The target is the H repeat-associated protein N-terminal domain-containing protein from Pseudoalteromonas.

Target sequence: MSFIDHVSIIEDPRKGINVKYDFIDILFLAFSAVISGAEGGQDIEYFGHDKLDWLRLHRHFKQGIPVDDTIAPIIRAISPDQFNQALINWVSEVRLR

Starting minibinder sequence: SEEEEEEERLKALAKEEKKLAEKLMRKLRRRRRRRKDDDDESEEAKELFRRIEKAFKRIKKAVKENDYELALHEFANFLTNLFFYVFLQ

The two are predicted to dock like this:
Amino acid sequence: MSFIDHVSIIEDPRKGINVKYDFIDILFLAFSAVISGAEGGQDIEYFGHDKLDWLRLHRHFKQGIPVDDTIAPIIRAISPDQFNQALINWVSEVRLR
Amino acid sequence: SEEEEEEERLKALAKEEKKLAEKLMRKLRRRRRRRKDDDDESEEAKELFRRIEKAFKRIKKAVKENDYELALHEFANFLTNLFFYVFLQ
């Protein structure tokens, strides 16, 4: 089960109207950047543009890469407990298989 | 046996995750040193950094004690705190 599958349990903190960017795309971008060593929001936006072809092997990114001002508020509003549980399940998957 | 195979897979995974945590911790410490003279971190960011360091210490201890399930769990904690720390910048 991929990281993308595991993070589906995380509730989108947005109100659900007028949302331009897919929530799972944002999560996948942010996580991929952080584990690659991104050190702040500008690094994540840069990572997205630099690695867009790779990212699109896994998710569509129909609207491209959002700017930092779009990404950061969404991530800051995510439930830390839901994110942590998704990661616990993901890192533990090899135990089950 | 199946139990022995599972333990070896957990050991290998925990050791790889520890290596990644070490790499990320080095980068994080380097970034934080550069910022001390330019920016003050918020109290929320300081607390997240403390939690990152605590989880990192727990990963290392768990691997040393051959508690690979705990090491994987603490790696998830490490990544969680790191993830939110990055977005406070």

All structures and effects described here come from a structure prediction model, not from measurement, and real binding may differ.

## Trial 1: Positions 12 and 73

With the starting design as the baseline, what do Ala12Arg in the binder's first helix and His73Tyr in its third do?

Prediction: The pair is predicted to be harmless but no improvement, so it is not kept. Position 12 has no stable target contact with either side chain. Tyrosine at 73 rests on target Ile88 as histidine does, suggesting that either ring can cover this hydrophobic spot.

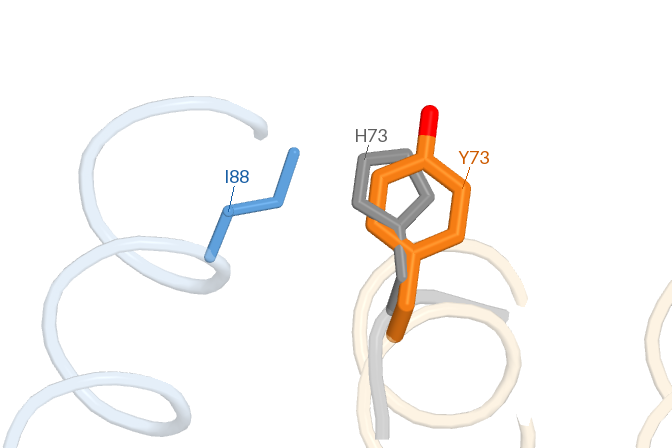
His73Tyr beside target Ile88, with the old side chain in gray, the new one in orange and the target in blue. Here and below, any dashes link polar atoms that lie close in one sampled model; a bond that most other predictions lack is treated as absent in the text.

## Trial 2: Positions 17 and 76

How does the binder fare with two added aromatics, Glu17Trp in helix 1 and Ala76Phe in helix 3?

Prediction: It is predicted to bind far more weakly, and both mutations are dropped. In the baseline, Glu17 only grazes target Val91, while Ala76 fits against target Leu87 and Ile88. A phenyl ring may not fit where that methyl group sits, but the variant cannot be placed reliably, and the tryptophan may share the blame.

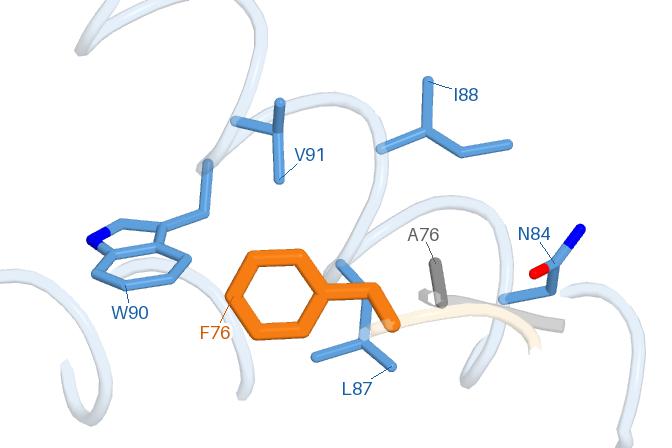
Ala76Phe among target Asn84, Leu87, Ile88 and Val91.

## Trial 3: Positions 31 and 76

What about Arg31His in helix 1 together with Ala76Ser?

Prediction: These mutations are predicted to be very harmful, and the baseline stands. Histidine at 31 still touches target Glu39 but loses the arginine's salt bridge. Ser76 stays against target Leu87 and Ile88 and adds hydrogen bonds to target Asn84 and the Ile88 backbone. Those bonds may not repay the lost charge pair or the cost of burying a hydroxyl among hydrophobic side chains.

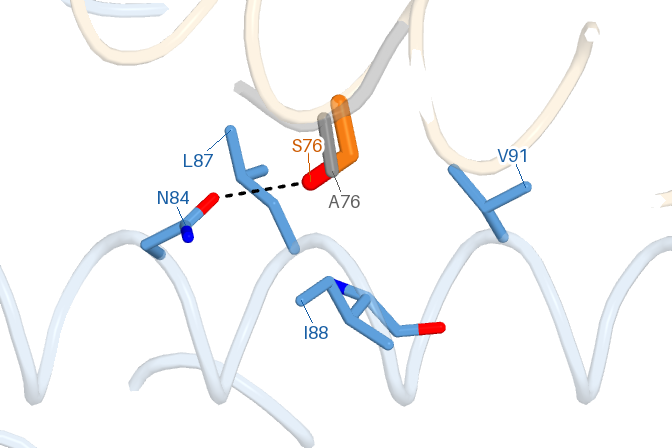
Ala76Ser with target Asn84, Leu87 and Ile88.

## Trial 4: Positions 69 and 77

Do two aspartates in helix 3, Glu69Asp and Asn77Asp, make a difference?

Prediction: The variant is predicted to bind about as tightly as the baseline, which stays. The shorter acid at 69 loses its salt bridge to target Arg95, and position 77 loses its hydrogen bond to target Asn84. New contacts may compensate: binder Arg9 hydrogen-bonds to the backbone of target Arg97, and binder Lys27 meets target Gly37.

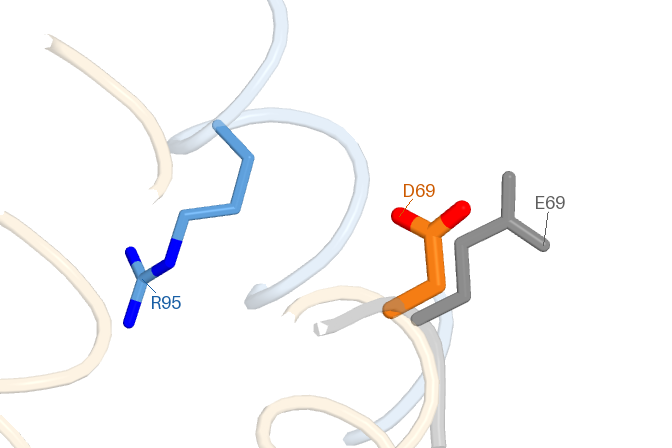
Glu69Asp beside target Arg95.

## Trial 5: Positions 83 and 87

Near the end of helix 3, what follows from shrinking one side chain and enlarging another, with Phe83Leu and Phe87Trp?

Prediction: Much weaker binding is predicted, so neither is kept. In the baseline, binder Phe83 nestles among target Ala30, Phe31, Val34, Ile75 and Phe83, while binder Phe87 covers target Ala30, Ile44, Ile71, Ala72 and Ile75. The mutations may spoil the fit to this hydrophobic surface, though there is no dependable model of the new complex to show how.

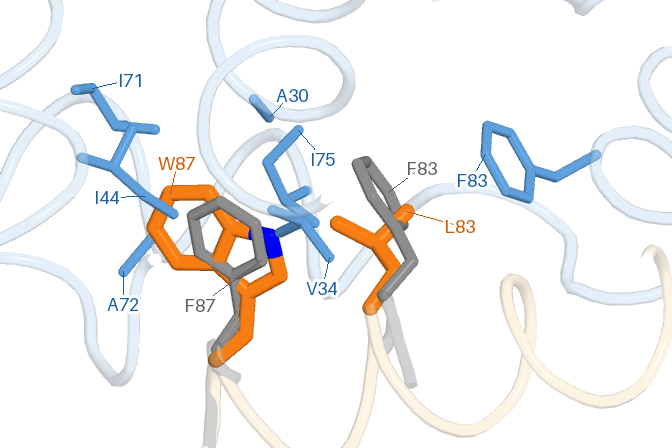
Phe83Leu and Phe87Trp with target Ala30, Val34, Ile44, Ile75 and Phe83.

## Trial 6: Positions 83 and 87 again

And if both rings stay and each gains a hydroxyl, through Phe83Tyr and Phe87Tyr?

Prediction: This is predicted to be very harmful too, and the baseline is unchanged. No trustworthy bound arrangement emerges. Both phenylalanines face nonpolar target side chains, so a plausible reading is that at least one hydroxyl finds neither room nor a hydrogen-bond partner.

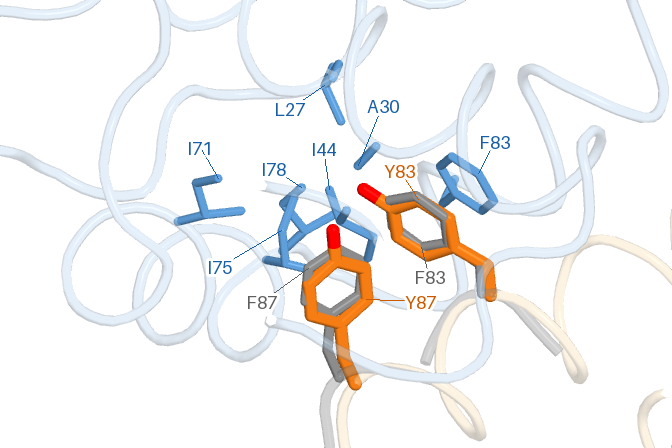
Phe83Tyr and Phe87Tyr with target Leu27, Ala30, Ile44, Ile75 and Ile78.

## Trial 7: Positions 34 and 76

What happens when Arg34His in helix 1 accompanies Ala76Trp?

Prediction: The design is predicted to bind far more weakly and is set aside. Its placement on the target is uncertain, so any explanation rests on the baseline. Histidine, shorter and mostly neutral, is unlikely to replace Arg34's salt bridge with target Glu39, and tryptophan probably crowds target Leu87 and Ile88. Phenylalanine, serine and tryptophan at 76 all accompany large losses, though each comes with another mutation.

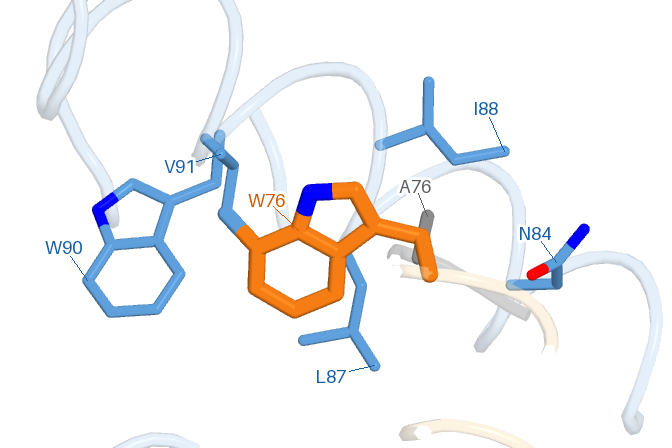
Ala76Trp among target Leu87, Ile88, Trp90 and Val91.

## Trial 8: Positions 84 and 87

How does helix 3 respond when aromatic side chains become aliphatic, with Phe84Leu and Phe87Leu?

Prediction: The exchange is predicted to be very harmful and is discarded. Binder Phe84 normally lies against target Ile75, Ile78, Pro80 and Phe83, beside the patch under binder Phe87. The variant yields no reliable complex. Since leucine is also hydrophobic, size or shape probably matters at one or both positions.

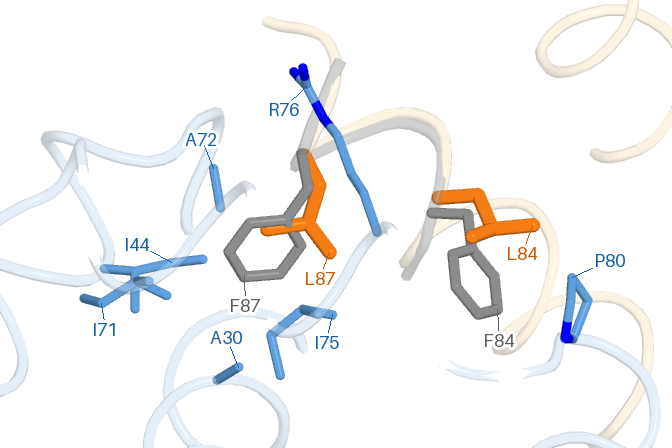
Phe84Leu and Phe87Leu with target Ala30, Ile44, Ile75 and Pro80.

## Trial 9: Positions 10 and 58

What comes of trimming two side chains, with Leu10Ala in helix 1 and Arg58Ala in helix 2?

Prediction: The binder is predicted to bind more tightly, and both mutations enter the baseline. Ala10 still touches target Arg95, while position 58 has no lasting target contact before or after. Binder Leu13 now reaches target Val91 and Arg95, and binder Leu72 reaches target Ile88, although binder Asn77 loses its hydrogen bond to target Asn84. A smaller residue at 10 may let its neighbours settle closer, but its effect cannot be separated from that of Arg58Ala.

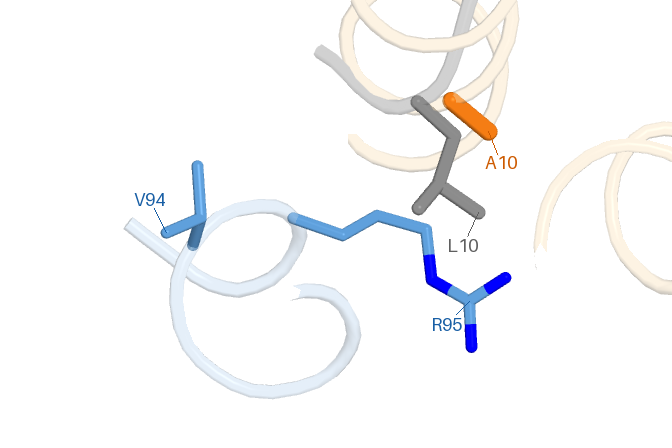
Leu10Ala beside target Val94 and Arg95.

## Trial 10: Positions 9 and 20

How do Arg9Met and Leu20Gly, both in helix 1, affect this new baseline?

Prediction: They are predicted to be very harmful and are not retained. Arg9 hydrogen-bonds to the backbone of target Arg95, whereas methionine merely brushes target Arg95 and Arg97. Gly20 loses leucine's faint contact with target Ile35, and binder Leu13 shifts from target Val91 to Val94. Glycine may also destabilize the helix, a cost that interface contacts would not reveal.

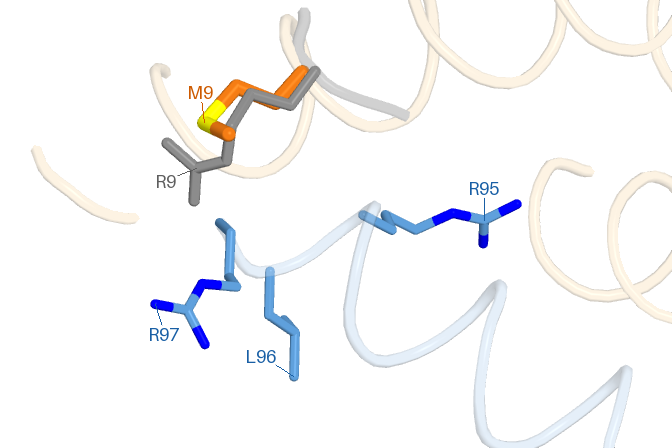
Arg9Met with target Arg95, Leu96 and Arg97.

## Trial 11: Positions 69 and 72

Early in helix 3, what is the effect of Glu69Asp with Leu72Phe?

Prediction: This variant is predicted to bind more weakly, so the baseline holds. Asp69 keeps the salt bridge with target Arg95. Leu72 touches target Ile88, Val91, Ser92 and Arg95, but phenylalanine gives up Ile88 and Ser92, and binder Arg9 and Ala10 lose their hold on target Arg95. The rigid ring may follow the target helix less closely than leucine does.

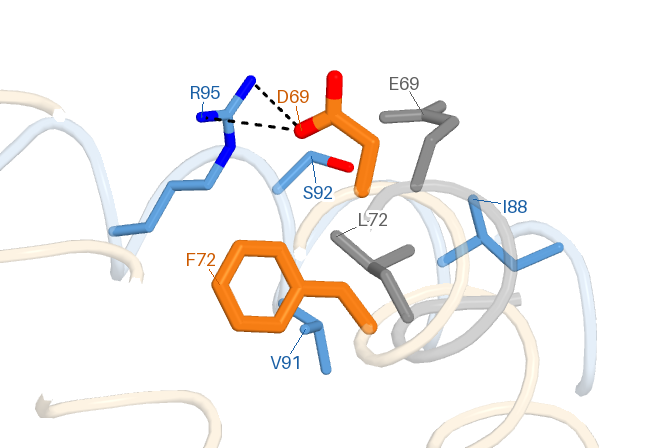
Leu72Phe and Glu69Asp with target Ile88, Val91, Ser92 and Arg95.

## Trial 12: Positions 31 and 84

Where does pairing Arg31Thr with Phe84Leu lead?

Prediction: The pair is predicted to weaken binding greatly and is dropped. Thr31 still touches and hydrogen-bonds to target Glu39, though it offers no positive charge. Leu84 retains only target Pro80, losing the ring's contacts with target Ile78 and Phe83. Binder Leu13 also trades target Val91 and Arg95 for Val94. Poorer filling at 84 is a likely contributor, consistent with trial 8.

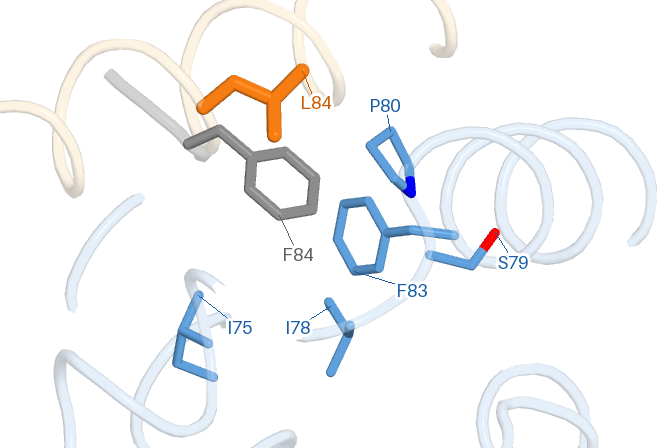
Phe84Leu with target Ile78, Pro80 and Phe83.

## Trial 13: Positions 10 and 27

What if Ala10Leu restores the original leucine while Lys27Arg changes another site on helix 1?

Prediction: The combination is predicted to be harmful, so Ala10 and Lys27 stay. Arg27 rests on target Gly37, which lysine only skims, and Leu10 still touches target Arg95. However, the packing that binder Leu13 and Leu72 gain in trial 9 disappears. This reversal supports the idea that a small residue at 10 helps those leucines seat.

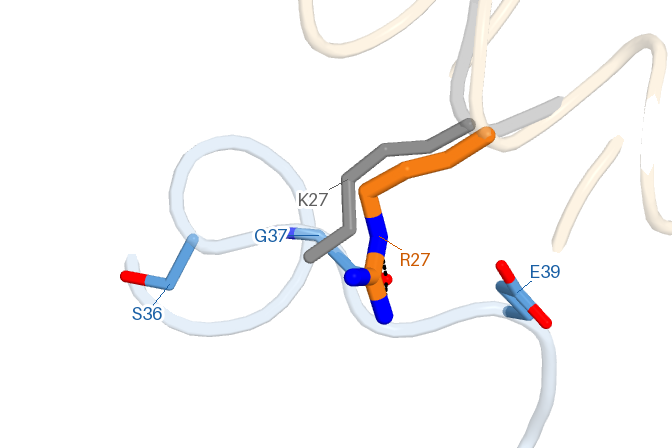
Lys27Arg beside target Ser36, Gly37 and Glu39.

## Trial 14: Positions 72 and 84

How do two beta-branched residues, from Leu72Ile and Phe84Val, suit helix 3?

Prediction: The binder is predicted to bind far more weakly, and neither is adopted. With no credible bound structure, the new contacts are unknown. Valine is probably too short to span target Ile78, Pro80 and Phe83 as the ring does. Branching next to the backbone also tends to make both new residues less favorable in a helix than leucine.

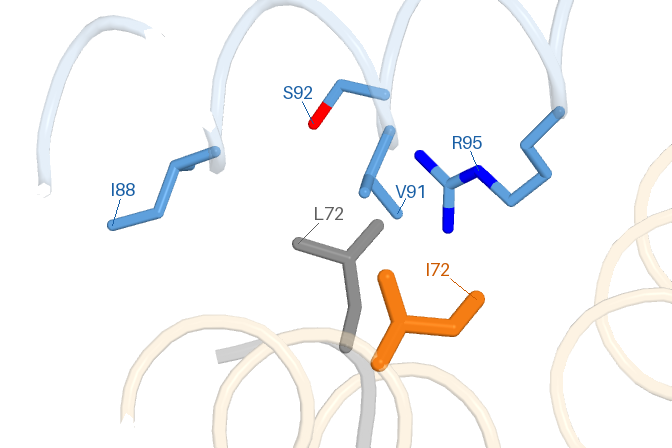
Leu72Ile with target Ile88, Val91, Ser92 and Arg95.

## Trial 15: Positions 69 and 87

What results from shortening side chains at both ends of helix 3, with Glu69Asp and Phe87Ala?

Prediction: The pair is predicted to be helpful and joins the baseline. Asp69 preserves the salt bridge with target Arg95. Ala87 keeps only target Ile75 from the ring's broad patch, but other binder residues adjust: Val86 reaches target Ile44, Phe83 exchanges target Val34 for Ile78, and the Tyr68 backbone hydrogen-bonds to target Arg95.

Removing the ring may let the helix seat better, though neither mutation is tested alone. The ring is evidently dispensable here, so the losses in trials 5, 6 and 8 may owe more to binder positions 83 and 84.

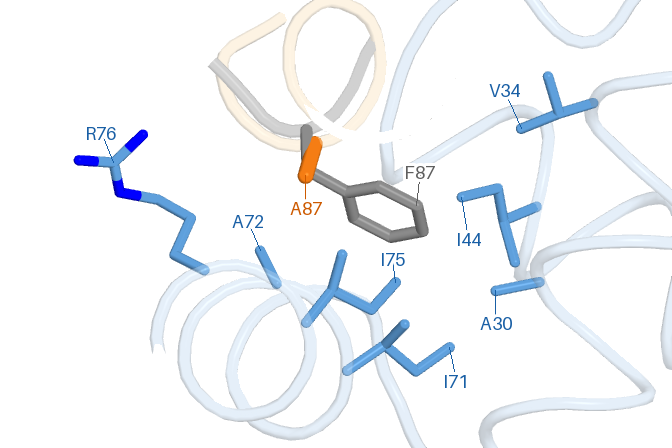
Phe87Ala with target Ala30, Ile44, Ile71, Ala72 and Ile75.

## Trial 16: Positions 10 and 24

What do two hydroxyl-bearing residues, Ala10Ser and Leu24Tyr, bring to helix 1?

Prediction: Weaker binding is predicted, and the baseline remains. Ser10 still touches target Arg95, and Tyr24 keeps leucine's contact with target Ile35 while adding a hydrogen bond to its backbone. Yet binder Tyr68, Phe75 and Leu79 lose their contacts with target Arg95, Val91 and Phe31, respectively. The local gain seems to come at the expense of helix 3.

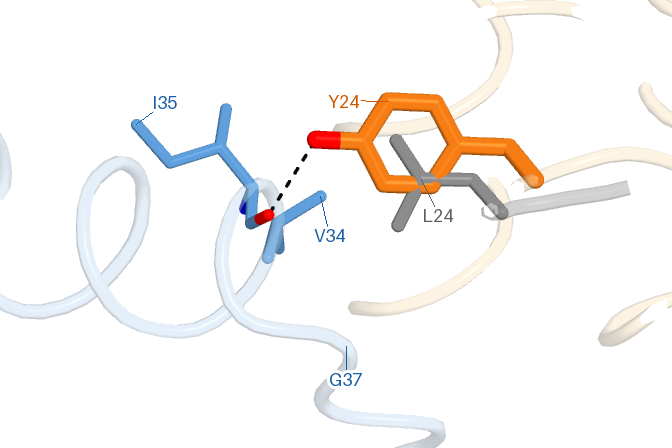
Leu24Tyr beside target Val34, Ile35 and Gly37.

## Trial 17: Positions 13 and 79

Does it matter if two leucines change, through Leu13His in helix 1 and Leu79Val in helix 3?

Prediction: The mutations are predicted to be harmless, but offer no advantage and are not kept. His13 leaves target Val91, lies against target Val94 and Arg95, and hydrogen-bonds to the target backbone at Val94 and Arg97. Val79 keeps target Leu87 but loses Phe31. Binder Glu17 replaces Asp69 as the salt-bridge partner of target Arg95, and gains and losses appear to balance.

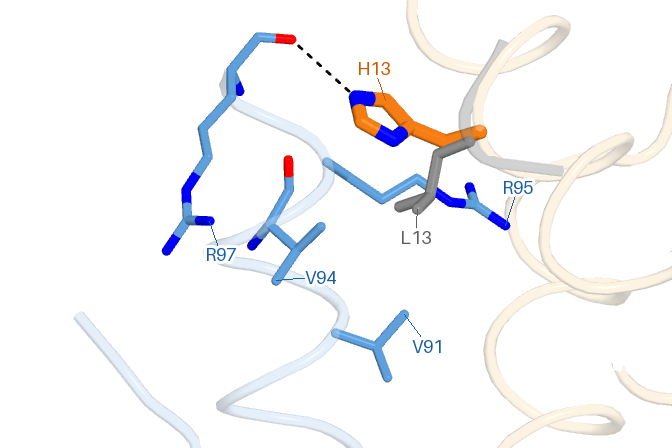
Leu13His with target Val91, Val94, Arg95 and Arg97.

## Trial 18: Positions 72 and 83

What about two isoleucines in helix 3, Leu72Ile and Phe83Ile?

Prediction: The resulting design is predicted to bind much more weakly and is rejected. Ile72 keeps target Val91 and Arg95 but loses Ile88 and Ser92, just as phenylalanine does there. Ile83 touches target Phe31, Val34 and Phe83, but no longer Ala30, Ile75 or Ile78. Both sites remain hydrophobic, which points to shape and reach as the likely problem.

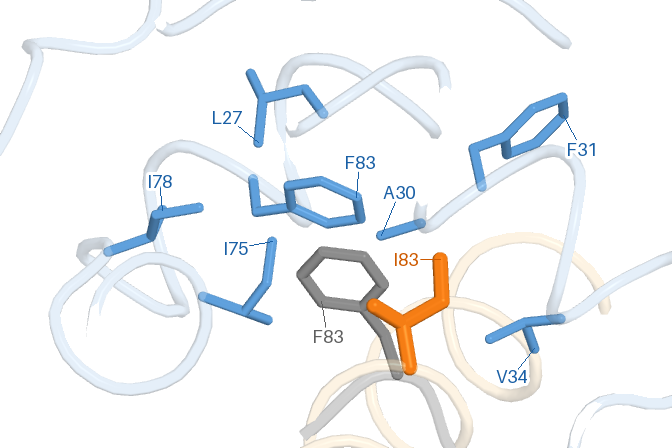
Phe83Ile among target Ala30, Phe31, Val34, Ile75, Ile78 and Phe83.

## Trial 19: Positions 27 and 84

How does the binder respond to Lys27Tyr in helix 1 and Phe84His in helix 3?

Prediction: Together they are predicted to be very harmful, leaving the baseline in place. Tyr27 meets target Gly37 as lysine does. His84 keeps target Pro80 and hydrogen-bonds to the backbone of target Ile78, but loses the packing against target Ile78 and Phe83. Binder Tyr68 and Leu72 also lose target Arg95, and binder Leu79 loses target Phe31. A smaller, polar ring appears to be a poor match for this hydrophobic site.

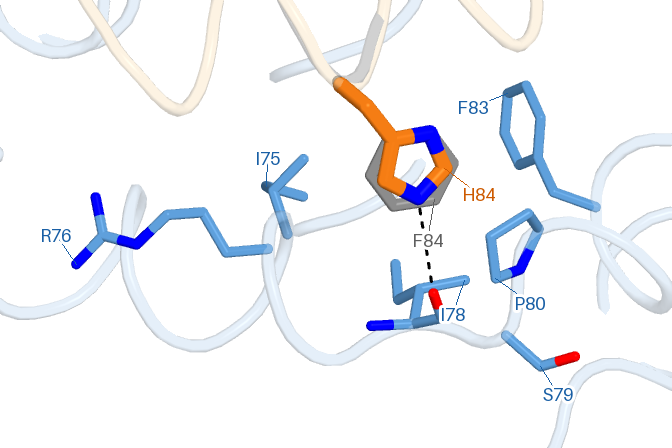
Phe84His with target Ile75, Ile78, Pro80 and Phe83.

## What this target wants

The best design is that of trial 15. It carries Leu10Ala, Arg58Ala, Glu69Asp and Phe87Ala, and is predicted to bind far more tightly than the starting design.

Final sequence: SEEEEEEERAKALAKEEKKLAEKLMRKLRRRRRRRKDDDDESEEAKELFRRIEKAFKAIKKAVKENDYDLALHEFANFLTNLFFYVALQ

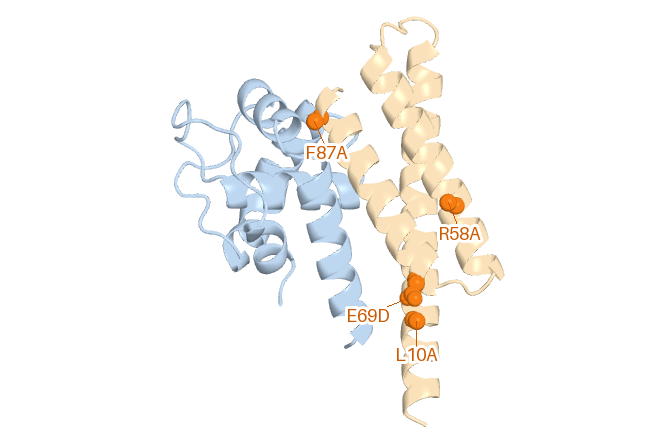
The final complex, with the target in pale blue, the binder in pale orange and the mutated side chains as orange spheres.

The predictions favor a binder whose third helix lays a closely fitted hydrophobic face on the target. They favor phenylalanine at binder positions 83 and 84, against the patch around target Phe31, Ile75, Ile78, Pro80 and Phe83. Leucine suits position 72, spanning target Ile88 to Arg95, and alanine suits 76, against target Leu87 and Ile88. At binder positions 10 and 87, alanine is favored, perhaps because it lets neighbouring residues settle.

Around this core, the favored design offers Arg31 and Arg34 to target Glu39, and Asp69 to target Arg95, although that last salt bridge appears replaceable. Binder positions 13, 73, 77 and 79 tolerate the alternatives tried.

Because the mutations come in pairs, each single-site preference is an inference. With that caution, the predictions argue against bulky or polar residues at binder position 76, reshaped side chains at 72, 83 or 84, glycine within helix 1, and new hydrogen bonds gained at the cost of core packing.